Nanobody design against a PilZ domain-containing protein

The target is a PilZ domain-containing protein from an Acidobacteriota bacterium, possibly a single domain of it: MSVRSFPASEQRRSKRVVTKIRASVLVNLKGRVERFPCIVVNRSEGGLRLRGSFRLKRGQGVEISFDDDLLTVQCRVRWVGEGEAGLETV

The starting nanobody, numbered sequentially like the target: QVQLQESGGGLVQAGDSLRLSCTTSGSILRIYSSGWFRQAPGEEREFGASISSGGNTKYADSVKGRFTISRDNAKNTVYLQMNSLKAEDTAVYYCAALGVSRSDPDNVHIYWGQGTQVTVSS

All structures and binding effects here are computed rather than measured, and may be mistaken.

1. The variant with S to I at position 34 (CDR1) and G to V at position 54 (CDR2) is predicted to bind more weakly than the parent, our starting nanobody. Both substitutions add branched hydrophobic bulk, but neither molecule docks convincingly, so contacts cannot explain the decline.

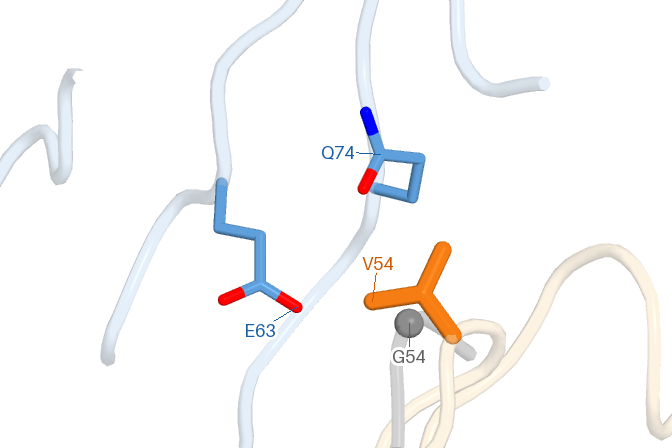
G to V at 54 near target E63 and Q74, with the old binder overlaid on the new pose; old side chains are gray, new ones orange and target residues blue. Each close-up shows one of several predicted models, with close polar atoms joined by dashes; the text counts only contacts that most of the models share.

2. CDR3 takes V to P at position 100 and I to F at position 110, and predicted binding declines. Proline restricts the backbone and phenylalanine adds a ring, but with no reliable pose I cannot say which matters.

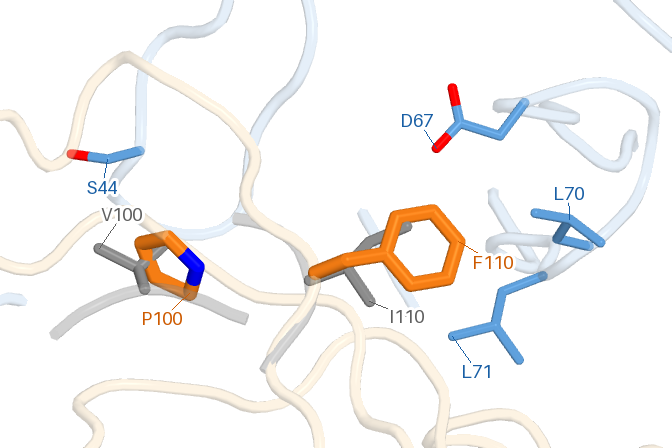
V to P at 100 and I to F at 110, overlaid near target D67, L70 and L71.

3. Predicted affinity after S to R at position 52 (CDR2) and Y to G at position 111 (CDR3) stands below the parent's. One site gains a long cation and the other loses a ring; the binder's placement remains uncertain.

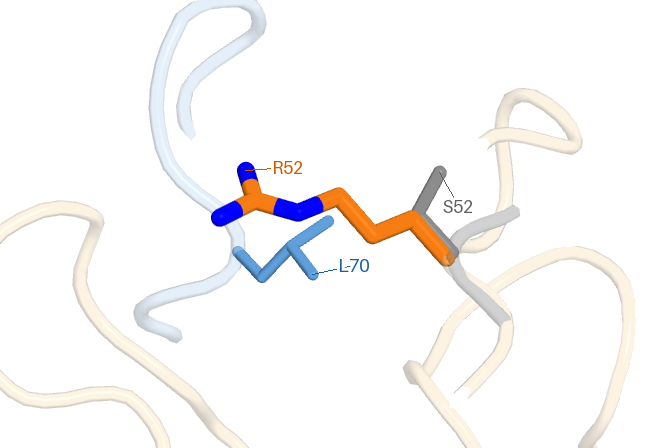
S to R at 52, overlaid near target L70.

4. With G to L at position 35 (CDR1) and K to Q at position 58 (CDR2), modelled binding is weaker than the parent's. The pair adds bulk and removes a positive charge, with no trustworthy interface to interpret.

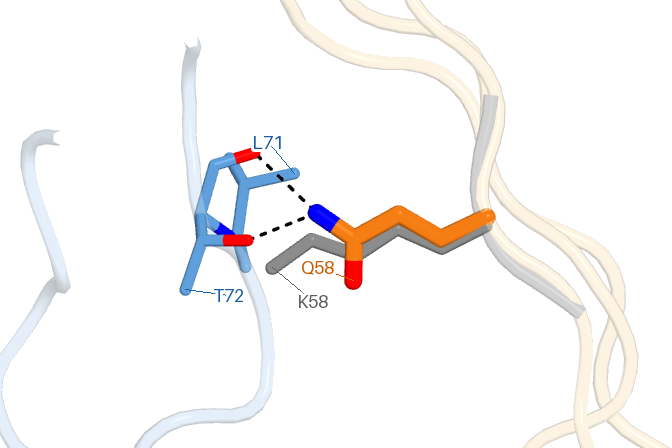
K to Q at 58, overlaid near target L71 and T72.

5. The design carrying S to I at position 50 (CDR2) and I to L at position 110 is a weaker predicted binder than the parent. A hydroxyl gives way to hydrocarbon and a branch point moves, and the pose stays unresolved.

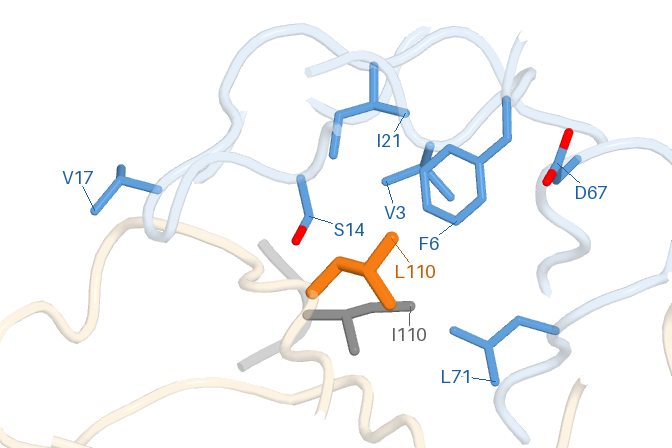
I to L at 110, with target residues including I21, D67 and L71.

6. Next come L to T at position 98 and D to W at position 106, both in CDR3, and computed binding falls. Trading a leucine for a polar residue and an acid for an indole yields no credible complex.

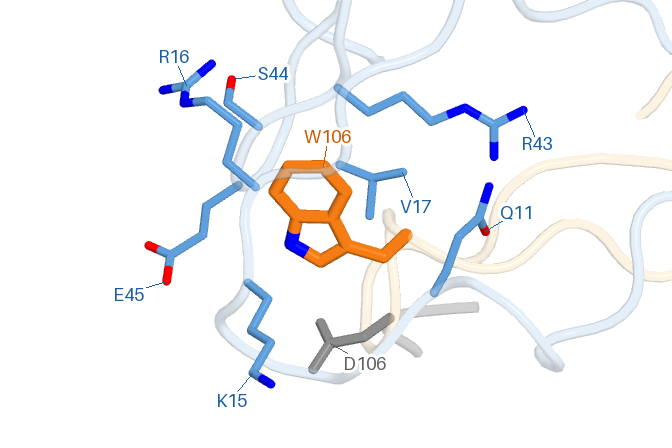
D to W at 106, overlaid near target K15, R16 and R43.

7. Expected affinity after N to G at position 56 (CDR2) and L to F at position 98 is lower than the parent's. The extra flexibility and aromatic surface leave the docking ambiguous, and the starting sequence remains the parent.

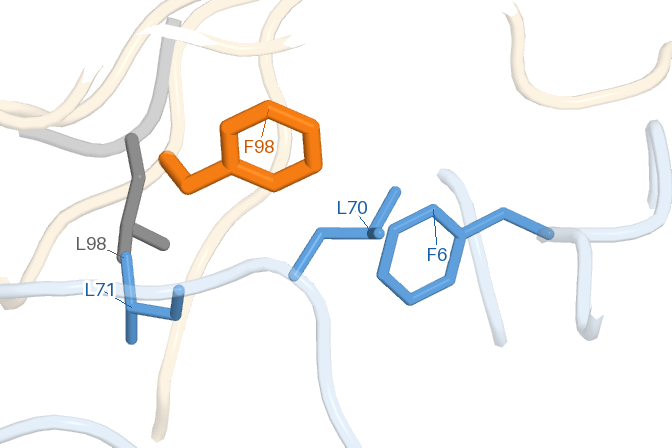
L to F at 98, overlaid near target F6, L70 and L71.

8. With R to G at position 30 and S to A at position 33, both in CDR1, predicted binding is far stronger than the parent's. A defined pose appears. G30 makes no lasting contact and A33 only grazes target L71 and V73, so the gain may be indirect, perhaps through loop shape or a better match of alanine to those hydrophobic residues. Neither substitution is isolated, and both go forward in the new parent.

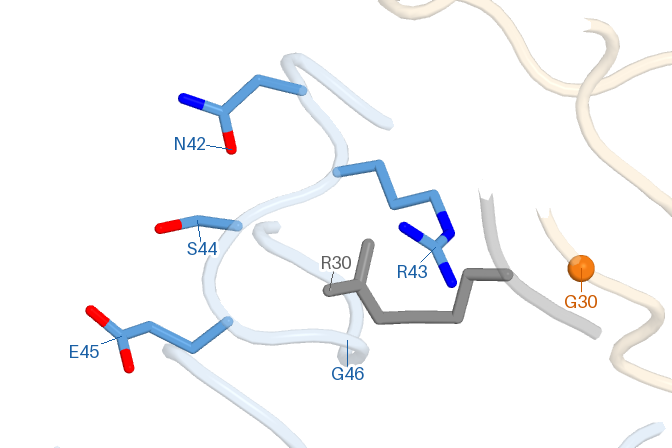
R to G at 30 beside target N42 through G46.

9. The variant with Y to V at position 32 (CDR1) and G to E at position 54 is predicted to bind far more weakly than the parent. The binder's Y32 had hydrogen-bonded to the backbone of target G47 and rested against L48 and T89, while G54 brushed target V90. Now the pose dissolves. Valine may be too short, or glutamate unwelcome beside a hydrophobic residue.

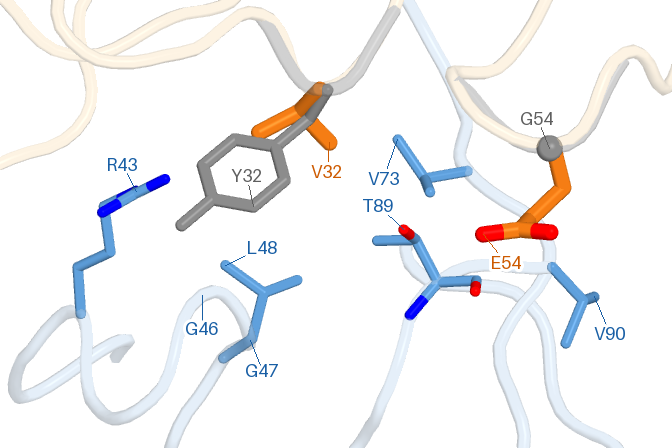
Y to V at 32 and G to E at 54, overlaid on the parent's pose near target G47, L48, T89 and V90.

10. The binder takes G to S at position 30 and S to A at position 52, and predicted binding is essentially unchanged. The pose shifts, with S30 just reaching target G46. A52 gives up serine's hydrogen bond to the target V90 backbone and lightly touches V73 and V90. That bond looks dispensable, though compensation is possible. The parent stays.

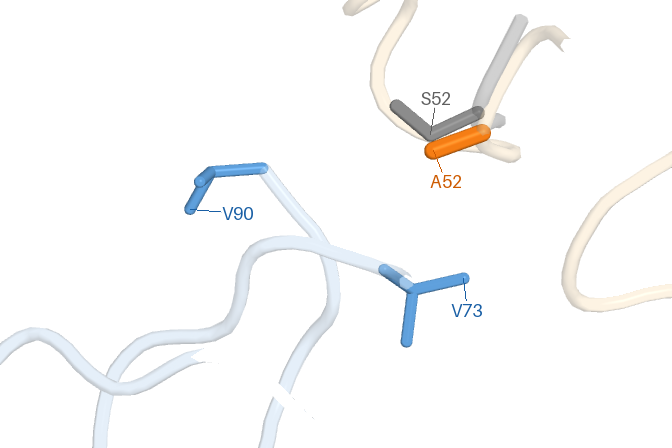
S to A at 52 beside target V73 and V90.

11. Modelled affinity after Y to H at position 32 and L to K at position 98 lies far below the parent's, and no dependable pose survives. The binder's L98 had lain against target F66, a poor neighborhood in which to bury a charge. Histidine is also a more polar partner for target L48, so either could be responsible.

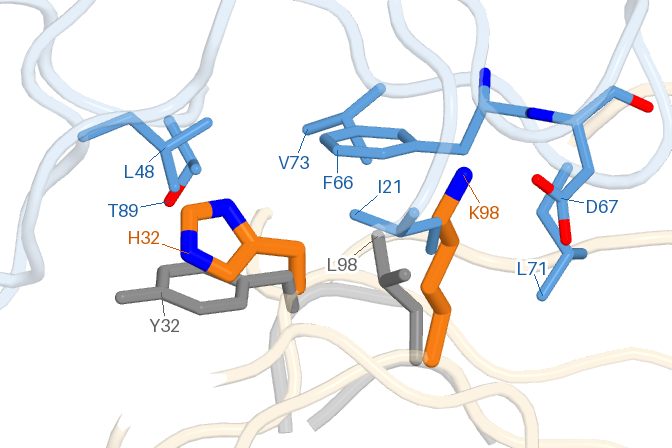
Y to H at 32 and L to K at 98, overlaid on the parent's pose near target L48 and F66.

12. With H to A at position 109 and I to L at position 110, both in CDR3, predicted binding is much weaker than the parent's. H109 had only skimmed target I21, whereas I110 nestled against target I21, D67 and L70. The docking becomes uncertain, perhaps because that site is sensitive to branching, though losing the histidine could also matter.

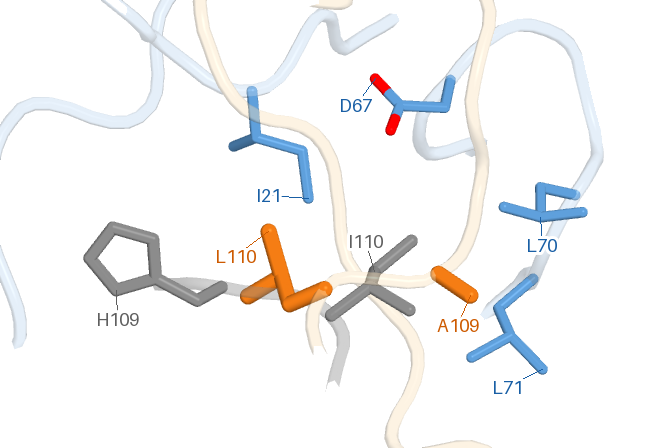
H to A at 109 and I to L at 110, overlaid on the parent's pose near target I21, D67 and L70.

13. The design with G to D at position 35 and I to H at position 110 is a far weaker predicted binder than the parent and has no settled pose. G35 had made glancing contact with target L71. Both substitutions bring polar groups toward target leucines, which plausibly costs desolvation energy.

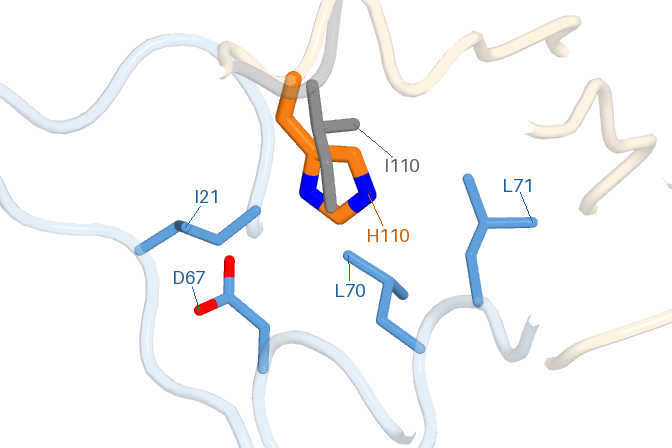
I to H at 110, overlaid on the parent's pose near target I21, D67, L70 and L71.

14. Here we have S to K at position 34 and I to W at position 110, and computed binding drops sharply. The light contact of S34 with target L71 and the packing of I110 are lost along with the pose. Lysine may suit that leucine poorly, and tryptophan may overfill the isoleucine's site.

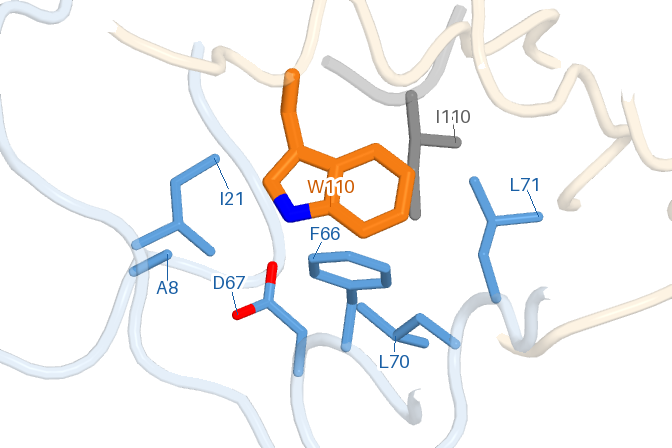
I to W at 110 near target I21, F66, D67 and L70.

15. Predicted affinity after Y to F at position 32 and K to N at position 58 stands far below the parent's, with no clear docking. Phenylalanine lacks tyrosine's hydroxyl, the likely partner of the target G47 backbone. The binder's K58 had formed a salt bridge with target E63 and a hydrogen bond to T72, and asparagine is neutral and shorter. The two losses cannot be separated.

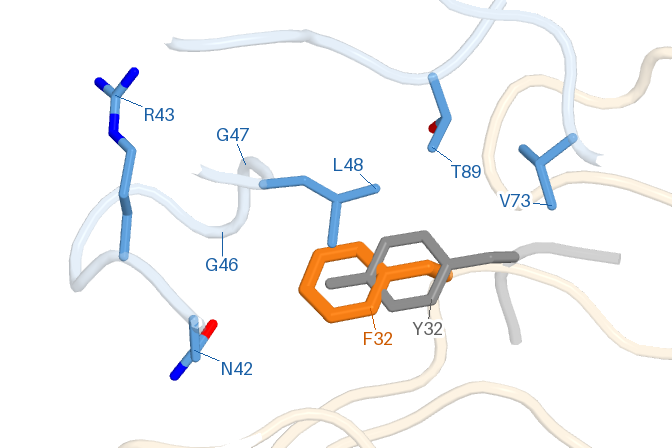
Y to F at 32 near target G47, L48 and T89.

16. With A to R at position 96 and D to P at position 106, both in CDR3, expected binding is much weaker than the parent's. A96 had no persistent target contact and D106 only brushed target V41 and N42, so the contacts hardly explain why the pose is lost. Arginine's bulk or proline's rigidity may distort the loop.

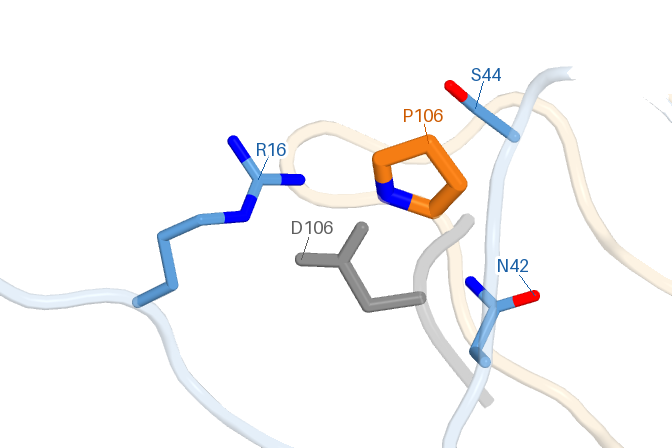
D to P at 106 near target R16, N42 and S44.

17. The variant with G to A at position 30 and G to N at position 55 (CDR2) is about level with the parent in predicted binding. A30 remains out of steady contact, and N55 grazes target V90 as glycine did. The pose shifts and the binder's I110 loses its packing against target D67. Neither substitution is kept.

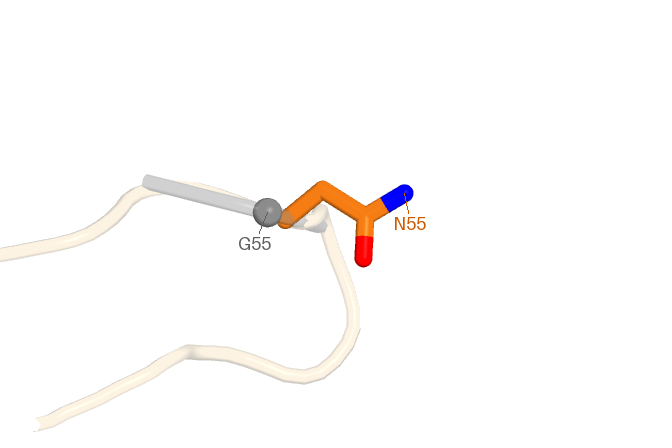
Close-up of G to N at 55.

18. CDR1 takes G to R at position 30 and Y to L at position 32, and predicted binding improves greatly. Where glycine had no stable contact, R30 hydrogen-bonds to target N42 and T89 and to the G46 and G47 backbone, while lying against G46. L32 gives up tyrosine's bond to G47 and its T89 contact, keeps L48 and gains V73. My inference is that leucine serves the hydrophobic patch and leaves the polar groups to arginine, though neither substitution is tested alone. As the pose shifts, binder V108 meets target F66, and binder S52 and S53 lose their hydrogen bonds to target V90 and T89 respectively. Both substitutions are kept.

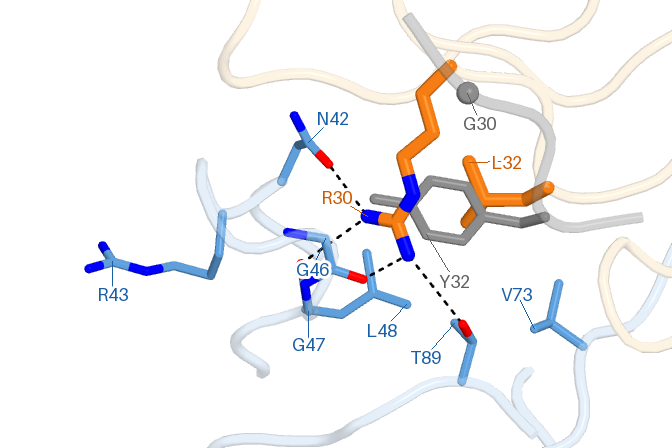
G to R at 30 and Y to L at 32 near target N42, G46, G47, L48, V73 and T89.

This last design is the best overall: QVQLQESGGGLVQAGDSLRLSCTTSGSILRILASGWFRQAPGEEREFGASISSGGNTKYADSVKGRFTISRDNAKNTVYLQMNSLKAEDTAVYYCAALGVSRSDPDNVHIYWGQGTQVTVSS

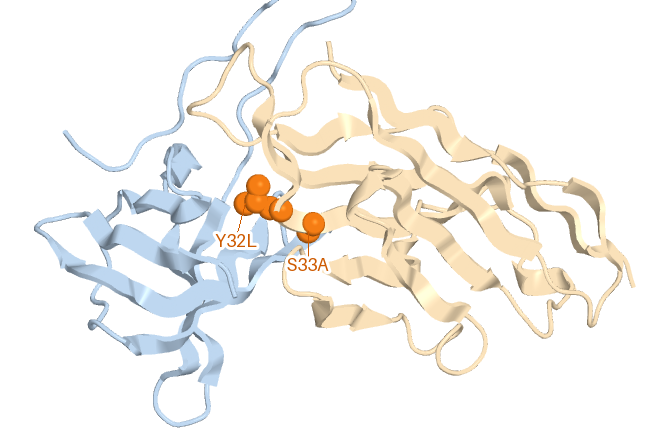
The final complex, with the target pale blue, the binder pale orange and side chains differing from the start as orange spheres.

With R30 restored, it differs from the start only by Y to L at position 32 and S to A at position 33, yet its predicted binding is far better. Confidence in the interface is moderate.

In CDR1, the predictions favor an arginine at 30 reaching target N42, T89 and the G46–G47 backbone, together with a leucine at 32 against L48 and V73 and an alanine at 33. Arginine is not sufficient, since the starting binder has it too. They also favor keeping K58 for target E63 and T72, and a CDR3 shape that lets the binder's P105 and D106 backbone hydrogen-bond to target N42, with V100 alongside.

Much of the remaining interface is hydrophobic. Binder L98 and V108 cover target F66, and I110 meets I21, D67 and L70. Framework F37 and W112 also contact target L70, with F37 reaching L71, while binder H109 rests on target V18.

The predictions argue against charge at binder positions 34, 35 or 98, proline at 106, losing K58, and replacing I110, even with leucine. Each of those changes comes paired with another, so the individual warnings are provisional.